Editing a nanobody against a Shewanella histidine kinase

Target, a histidine kinase from Shewanella (possibly one domain of it): MDKAKILVIDDDPVCTGVLLAILGDDYEVASANSGSGAIEVLTAMRPNLILLDITMPNINGYQVIKHLKSDNSTATIPVIVISSLVEESDKEFALKLGADDYLTKPIQPNAIQAMLDQYLAA

Starting nanobody and first baseline, numbered sequentially along the chain: QWQLVESGGGLVQAGGSLRLSCTASGFTVSDPLMGWYRQTAGNEREWVAFIFSDGDTEYADSVKGRFTISRDNAKNTVYLQMNSLKPEDTAVYYCAAIDLAKGTRSWGQGTPVTVSS

This is the structural model for those sequences.
């Protein structure tokens, strides 16, 4: 069976390295380190799920969410936000903009696996 | 060090207006995501309005059409114009600056707003 494809959008190589270590045995993991890089990857492949870090220095991750959800080619792909902003209002704001769910840093392996099981169950 | 000082809160009759100000020091208000939150007793803080670095804005549904967030770069100040106030708008209002690069948030001290019926 083909592995599910996960796109990680994060400009921090430590975070992408942690995610690859957690997910790389069970999933096909691709990464992009900028919003424009992510759009470029999406023209070449269609992931089953996107992990998006909204806390990137030169990328407004909230506007990336809005872009992905306004484009019919990407609007149905689940977008899970990863963020160091831990209050419930931070999750509520991301969801208003179109995110499907929200994980807080530091990344807990069980939490991200449970999230993937939920959104990739087909 | 990022610092935020709110002012402009007070007691107002329902249907009235207030303008909250948030003056920043240690950074330029156009750089981070700036916003207003509010908190009622016994509840978690809720977001009210945000203004992005490019000037785009977002509002909570409960205030949309009544509140306006704006920014004056020359005064390094963000405003919340609150019109058609309702008793349910009673809360302590907090200015916040979100440093997206660091994933951190700085808060002001809060300014109380009471809307009487």
């Amino acid at each position: 069976m083909d592995k599910a494809k996960i796109l990680v959008i994060d400009d921090d190589p430590v975070c992408t390295g942690v995610l690859l270590a957690i997910l790389g045995d069970d999933y096909e993991v691709a990464s992009a380190n900028s919003g424009s890089g992510a759009i470029e990857v999406l023209t070449a492949m269609r992931p089953n799920l996107i992990l998006l870090d909204i806390t990137m220095p030169n990328i407004n991750g909230y506007q990336v969410i809005k872009h992905l959800k306004s484009d019919n080619s990407t609007a149905t792909i689940p977008v899970i936000v990863i963020s160091s902003l831990v209050e419930e209002s931070d999750k509520e704001f991301a969801l208003k903009l179109g995110a499907d769910d929200y994980l807080t840093k530091p990344i807990q392996p069980n939490a991200i696996q449970a999230m993937l099981d939920q959104y990739l169950a087909a | 060090q990022w610092q935020l000082v709110e002012s402009g809160g007070g007691l107002v009759q329902a249907g009235g207006s207030l303008r909250l100000s948030c003056t920043a020091s240690g950074f330029t208000v156009s750089d981070p995501l700036m916003g207003w939150y509010r908190q009622t007793a016994g509840n978690e803080r809720e977001w009210v309005a945000f203004i992005f670095s490019d000037g785009d804005t977002e509002y909570a549904d409960s205030v949309k059409g009544r509140f306006t967030i704006s920014r004056d770069n020359a005064k390094n100040t963000v405003y919340l114009q609150m019109n058609s106030l309702k008793p349910e708008d009673t809360a302590v209002y907090y200015c916040a600056a979100i440093d997206l690069a660091k994933g951190t948030r700085s808060w002001g001290q809060g300014t109380p707003v009471t809307v009487s019926s």

All structures and outcomes here are model predictions, not experimental results.

The first variant is F50→N/L100→K/R105→S. In the baseline, F50 rests against target F93, L100 touches target Y62 and shares a backbone hydrogen bond with target M56, and R105 forms a salt bridge with target D90. With these edits, the binder is predicted to bind less readily. No reliable pose emerges. Giving up nonpolar packing and a charge pair is a plausible cost, though no single edit can be blamed.

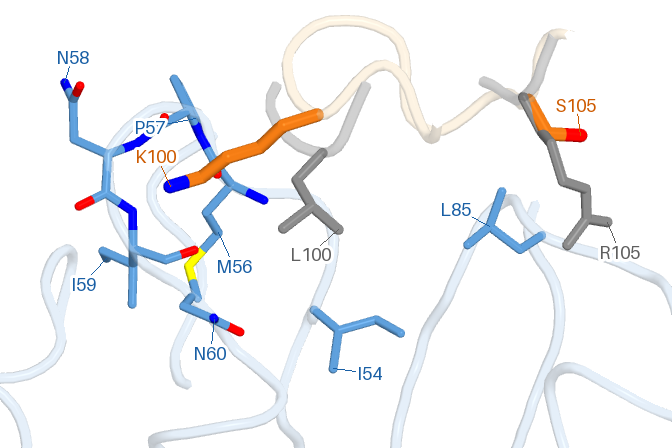
L100→K and R105→S laid onto the baseline pose near target M56, N60 and L85, with old side chains gray, new ones orange and target residues blue. The close-ups each come from a single predicted structure, whose polar contacts are dashed; the text counts only contacts that most of the models share.

Next is A101→I/G103→N/T104→Y, all in CDR3. A101 lies against target P57, G103 grazes target T55, S84 and L85, and T104 just reaches that same L85. This variant is predicted to bind less avidly than the baseline. Its placement is uncertain, but every new side chain is larger, so the loop may be crowded against the target.

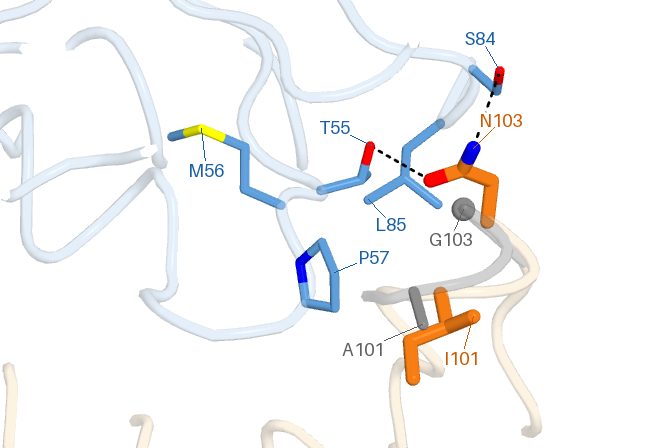
G103→N and A101→I beside target T55, P57, S84 and L85.

D54→E lengthens a CDR2 acid that hydrogen-bonds to target Q63. The prediction here is about the same binding, so the baseline stays. E54 keeps the bond to Q63, suggesting that either carboxylate can serve. Elsewhere, binder L100 loses its backbone bond to target M56, with no evident net cost.

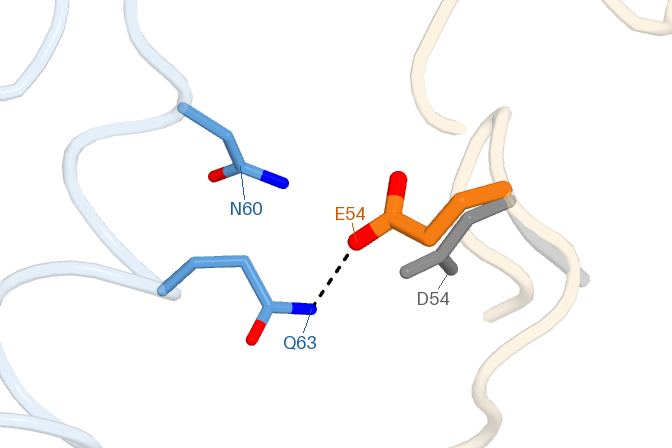
D54→E beside target N60 and Q63.

In F52→L/A101→G/K102→E, the old F52 sits against target N60, Y62 and F93, A101 meets target P57, and K102 has no lasting contact. Introducing these edits lowers the predicted affinity. The variant has no dependable pose. Leucine may cover the target's aromatic patch less well than a ring does, although added loop flexibility or the charge reversal could also matter.

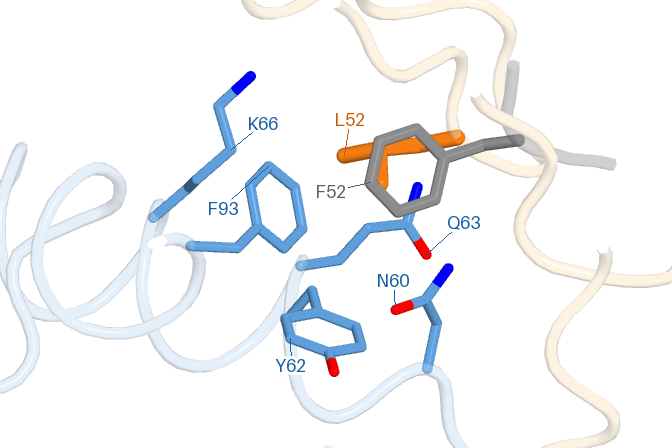
F52→L among target N60, Y62, Q63 and F93.

P32→Y/L100→P/G103→H alters CDR1 and CDR3. P32 has no steady partner, L100 touches target Y62 and bonds to the backbone of target M56, and G103 skims target T55, S84 and L85. Introduced into the baseline, the edits produce a computed gain in binding, and all are carried forward.

P100 now nestles against target M56 and P57, while H103 hydrogen-bonds to target T55 and makes a backbone bond with target S84. Y32 finds no steady partner, and binder A101 lets go of P57. The framework also engages: Y37 hydrogen-bonds to target D90, R45 forms a salt bridge with target E87, and W47 gains a backbone bond with target S89. Proline may stiffen the loop while histidine anchors it, but their contributions cannot be separated here.

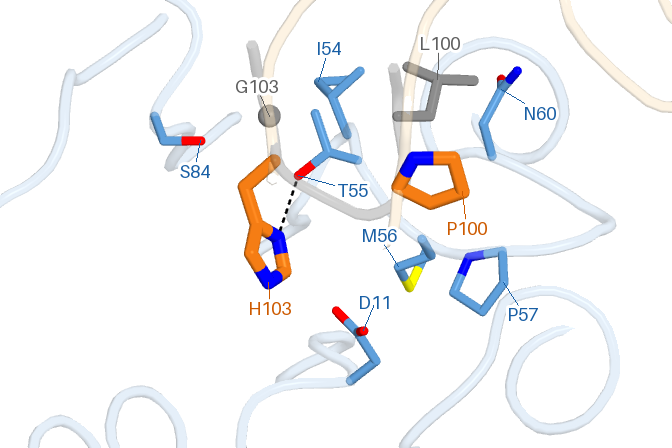
L100→P and G103→H beside target T55, M56, P57 and S84.

L33→W/F50→L/I98→V resizes nonpolar residues across the CDRs. L33 touches target Y62, F50 touches target F93, and I98 lies against target T55, Y62 and L85. The edits render the binder far less potent in predicted binding. No pose can be trusted. Tryptophan might crowd Y62 while the smaller side chains leave gaps, which would mean that shape matters as well as hydrophobicity.

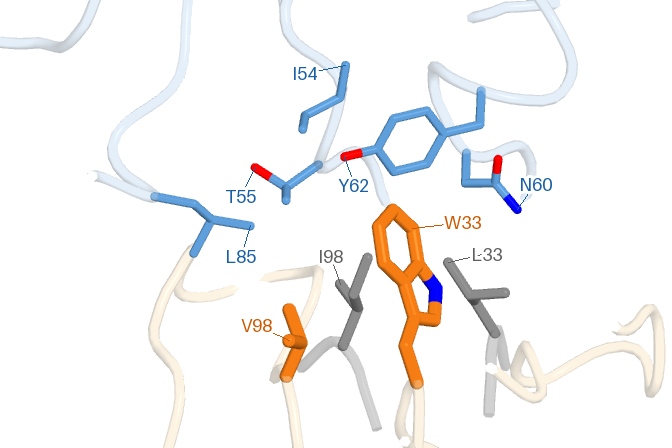
L33→W and I98→V near target T55, Y62 and L85.

F52→I replaces the ring that now contacts target Y62, Q63 and F93. With this edit, the binder is expected to bind far less readily. There is no reliable pose, but the loss belongs to this position alone. Isoleucine is nonpolar yet branched close to the backbone, and probably cannot supply the broad, flat surface that suits the target's rings.

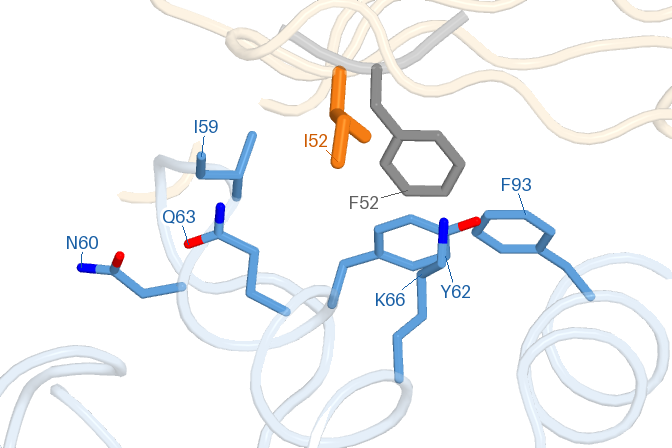
F52→I among target Y62, Q63 and F93.

T28→P/P100→L/K102→R changes P100, which rests on target M56 and P57, along with two residues that have no stable contact. This variant is predicted to bind far less avidly than the baseline. Its contacts cannot be assigned. Position 100 is the natural suspect, being the one at the interface, although a new proline could also disturb CDR1.

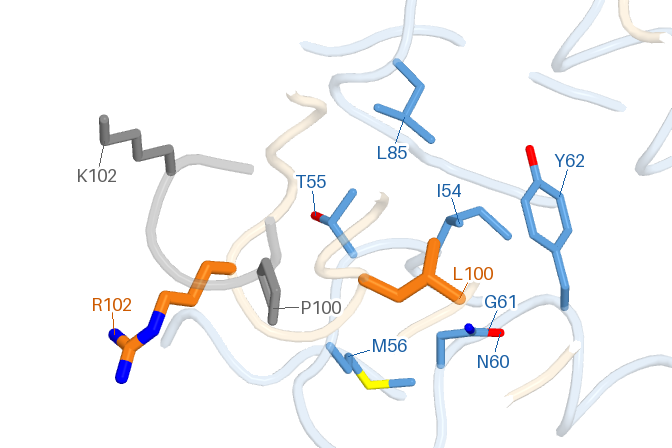
P100→L and K102→R laid onto the baseline pose near target T55, M56, N60 and Y62.

L33→M/P100→L/H103→G pairs a CDR1 edit with a return to the starting CDR3. L33 contacts target Y62, P100 contacts target M56 and P57, and H103 bonds to target T55 and S84. Here the modelled binding comes out about the same, and the baseline is kept.

M33 reaches target Y62 and F93, L100 lies on target N60 and Y62, and G103 retains the backbone bond with S84. Binder A101 regains target P57, and binder F52 trades target Q63 for N60. The hydrogen bonds from binder Y37 and W47 disappear. Leucine at 100 is thus tolerated in this company, perhaps because glycine gives the loop room or because methionine offsets a loss.

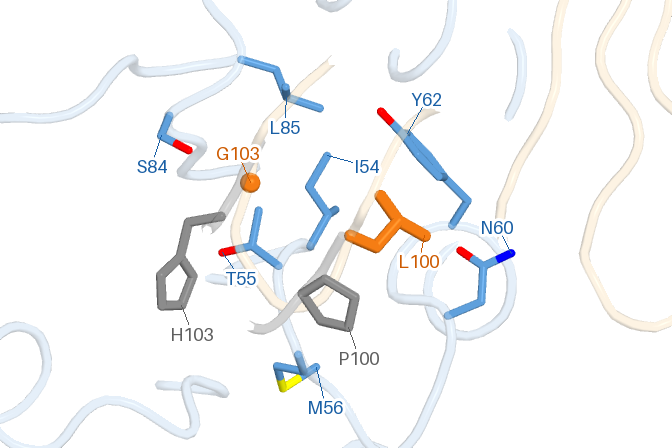
P100→L and H103→G near target T55, M56, Y62 and S84.

R105→F replaces a CDR3 arginine that leans on target L85 and forms a salt bridge with target D90. Introducing it sharply lowers the predicted affinity. No convincing pose remains. Phenylalanine could in principle pack against leucine, but it cannot pair with a carboxylate, so the positive charge probably matters.

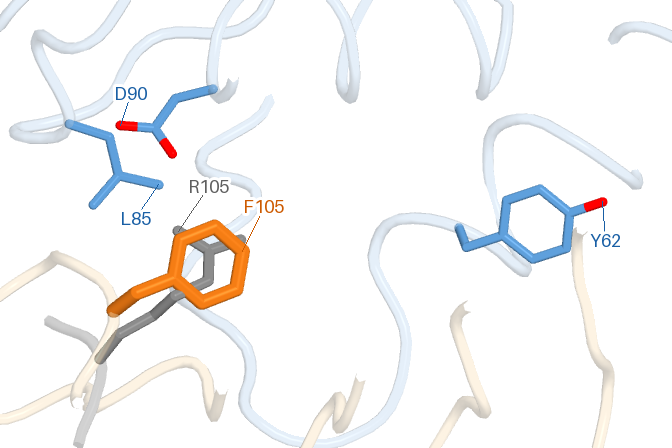
R105→F near target Y62, L85 and D90.

In L33→T/I98→A/R105→H, the outgoing L33 touches target Y62, I98 touches target T55, Y62 and L85, and R105 engages target L85 and D90. Introduced into the baseline, these edits produce a large computed loss in binding. The pose is unresolved. Threonine and alanine offer less nonpolar surface, and histidine, shorter than arginine and mostly neutral, is probably a poor partner for D90. Any of these could contribute.

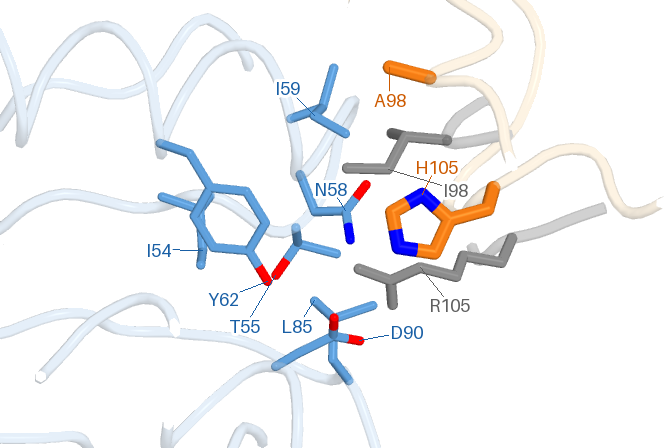
R105→H and I98→A near target T55, Y62, L85 and D90.

F52→W/E58→V/P100→N comes next. F52 contacts target Y62, Q63 and F93, E58 pairs with target K66 while lying against F93, and P100 meets target M56 and P57. The edits render the binder less potent in modelled binding. With no reliable pose, the cause stays open: an oversized ring, a missing salt bridge and a looser CDR3 are all candidates.

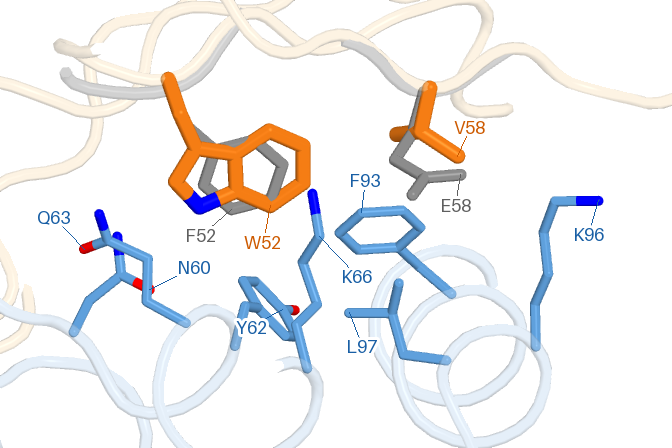
F52→W and E58→V laid onto the baseline pose near target Y62, K66 and F93.

D54→E/T57→L/K102→R edits residues that have no steady target contact in the current baseline. With these edits, the binder is predicted to bind more readily, and it becomes the baseline. E54 hydrogen-bonds to target Q63, while L57 and R102 find no lasting partner. Glutamate's extra reach may restore a bond that aspartate no longer makes. That would fit the neutral result of D54→E earlier, when the bond already existed, but indirect help from the other edits remains possible.

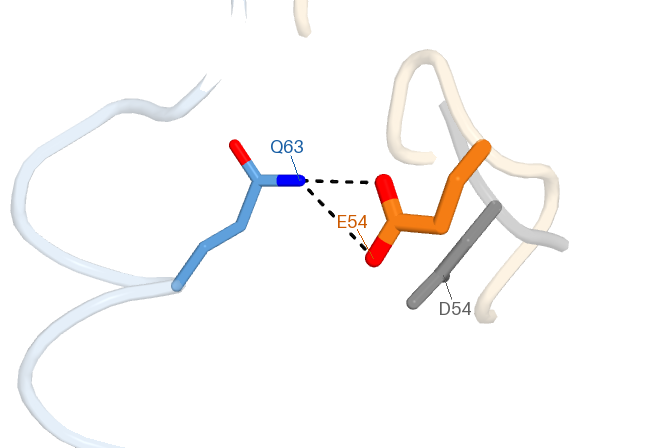
D54→E beside target Q63.

P100→L, now on its own, replaces the proline lying against target M56 and P57. This variant is expected to bind far less avidly than the baseline. No dependable pose is found. Leucine is tolerated in the designs with G103 but fares badly in both variants with H103, so the histidine-bearing loop may depend on proline's compact, constrained shape.

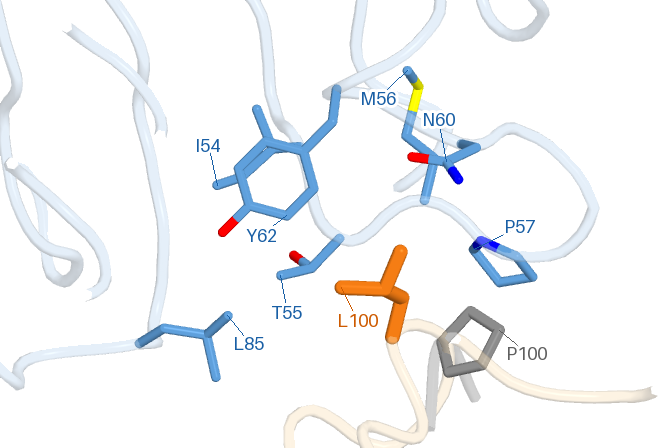
P100→L near target M56, P57, N60 and Y62.

L33→M, also alone, changes a CDR1 residue that only brushes target N60 in this baseline. The prediction this time is better binding, and the edit is carried forward. M33 settles against target Y62. Its longer, unbranched side chain probably recovers the ring contact that leucine makes in the earlier baselines.

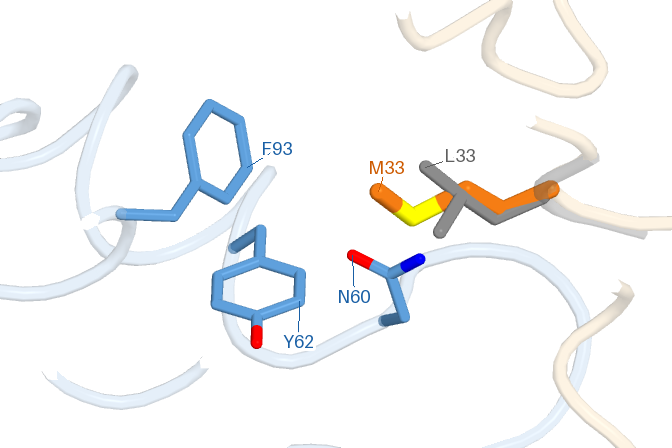
L33→M near target N60, Y62 and F93.

F50→S/S53→D/D56→G falls within CDR2. F50 rests on target F93, S53 lightly touches target N58 and Q63, and D56 forms a salt bridge with target K66. Introducing these edits greatly lowers the predicted affinity. The binder cannot be placed with confidence. Removing both an aromatic contact and a charge pair is a likely cause, while the effect of D53 is unknown.

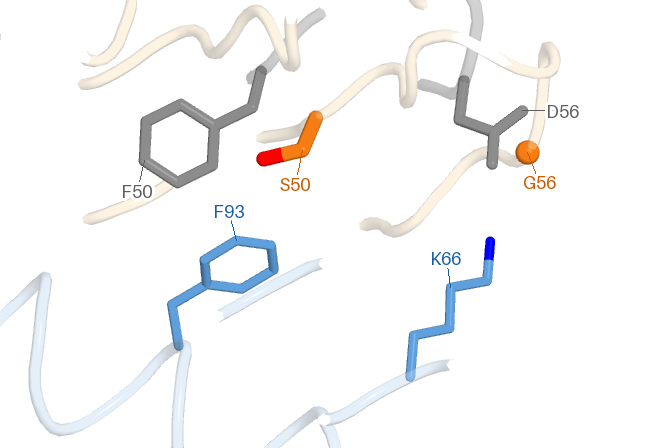
F50→S and D56→G beside target K66 and F93.

In M33→G/E54→R/P100→G, the old M33 contacts target Y62, E54 bonds to target Q63, and P100 contacts target M56 and P57. Introduced into the baseline, the edits produce a large loss in computed binding. Again the pose is uncertain. The glycines remove packing surface and may loosen the loops, and arginine reverses a charge, but these effects are not separable.

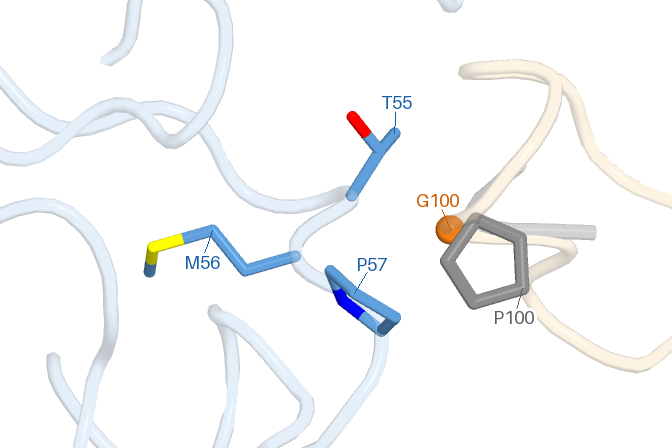
P100→G beside target T55, M56 and P57.

The best design overall carries P32→Y/L33→M/D54→E/T57→L/L100→P/K102→R/G103→H. Its interface is modelled with confidence, and it is predicted to bind far better than the starting nanobody.

Final sequence: QWQLVESGGGLVQAGGSLRLSCTASGFTVSDYMMGWYRQTAGNEREWVAFIFSEGDLEYADSVKGRFTISRDNAKNTVYLQMNSLKPEDTAVYYCAAIDPARHTRSWGQGTPVTVSS

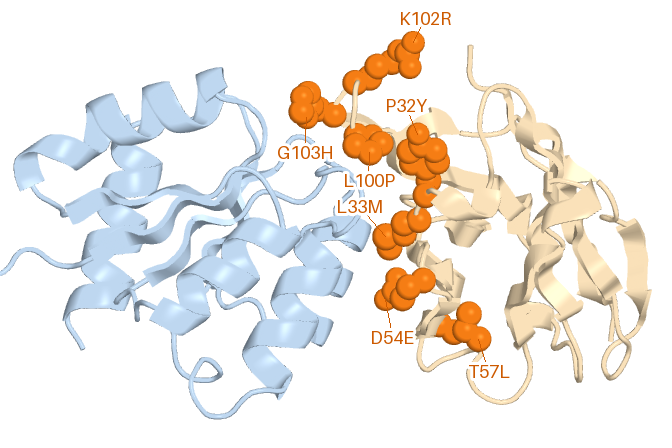
The whole final complex, with the target pale blue, the binder pale orange and side chains that differ from the start as orange spheres.

The predictions favor a binder that covers target Y62 and F93 with well-fitted nonpolar side chains: M33, F50, F52 and I98, supported by framework W47. Single edits support phenylalanine over isoleucine at 52 and methionine over leucine at 33. The case for F50 and I98 rests on their contacts and on combined edits.

Around that patch, they favor complementary polar groups. Binder R105 pairs with target D90, binder D56 and E58 with target K66, and binder D61, which is never edited, with target K96. Binder E54 reaches target Q63. In CDR3, the favored combination is P100 against target M56 and P57, with H103 bonding to target T55 and S84. Binder Y32, L57 and R102 arrive alongside other edits and have no demonstrated role of their own.

The predictions argue against swapping the binder's R105 for a neutral ring, and against replacing P100 while H103 is present. Variants that shrink the nonpolar core or remove the acids facing target K66 also fare poorly, although those acids are only ever changed together with other residues.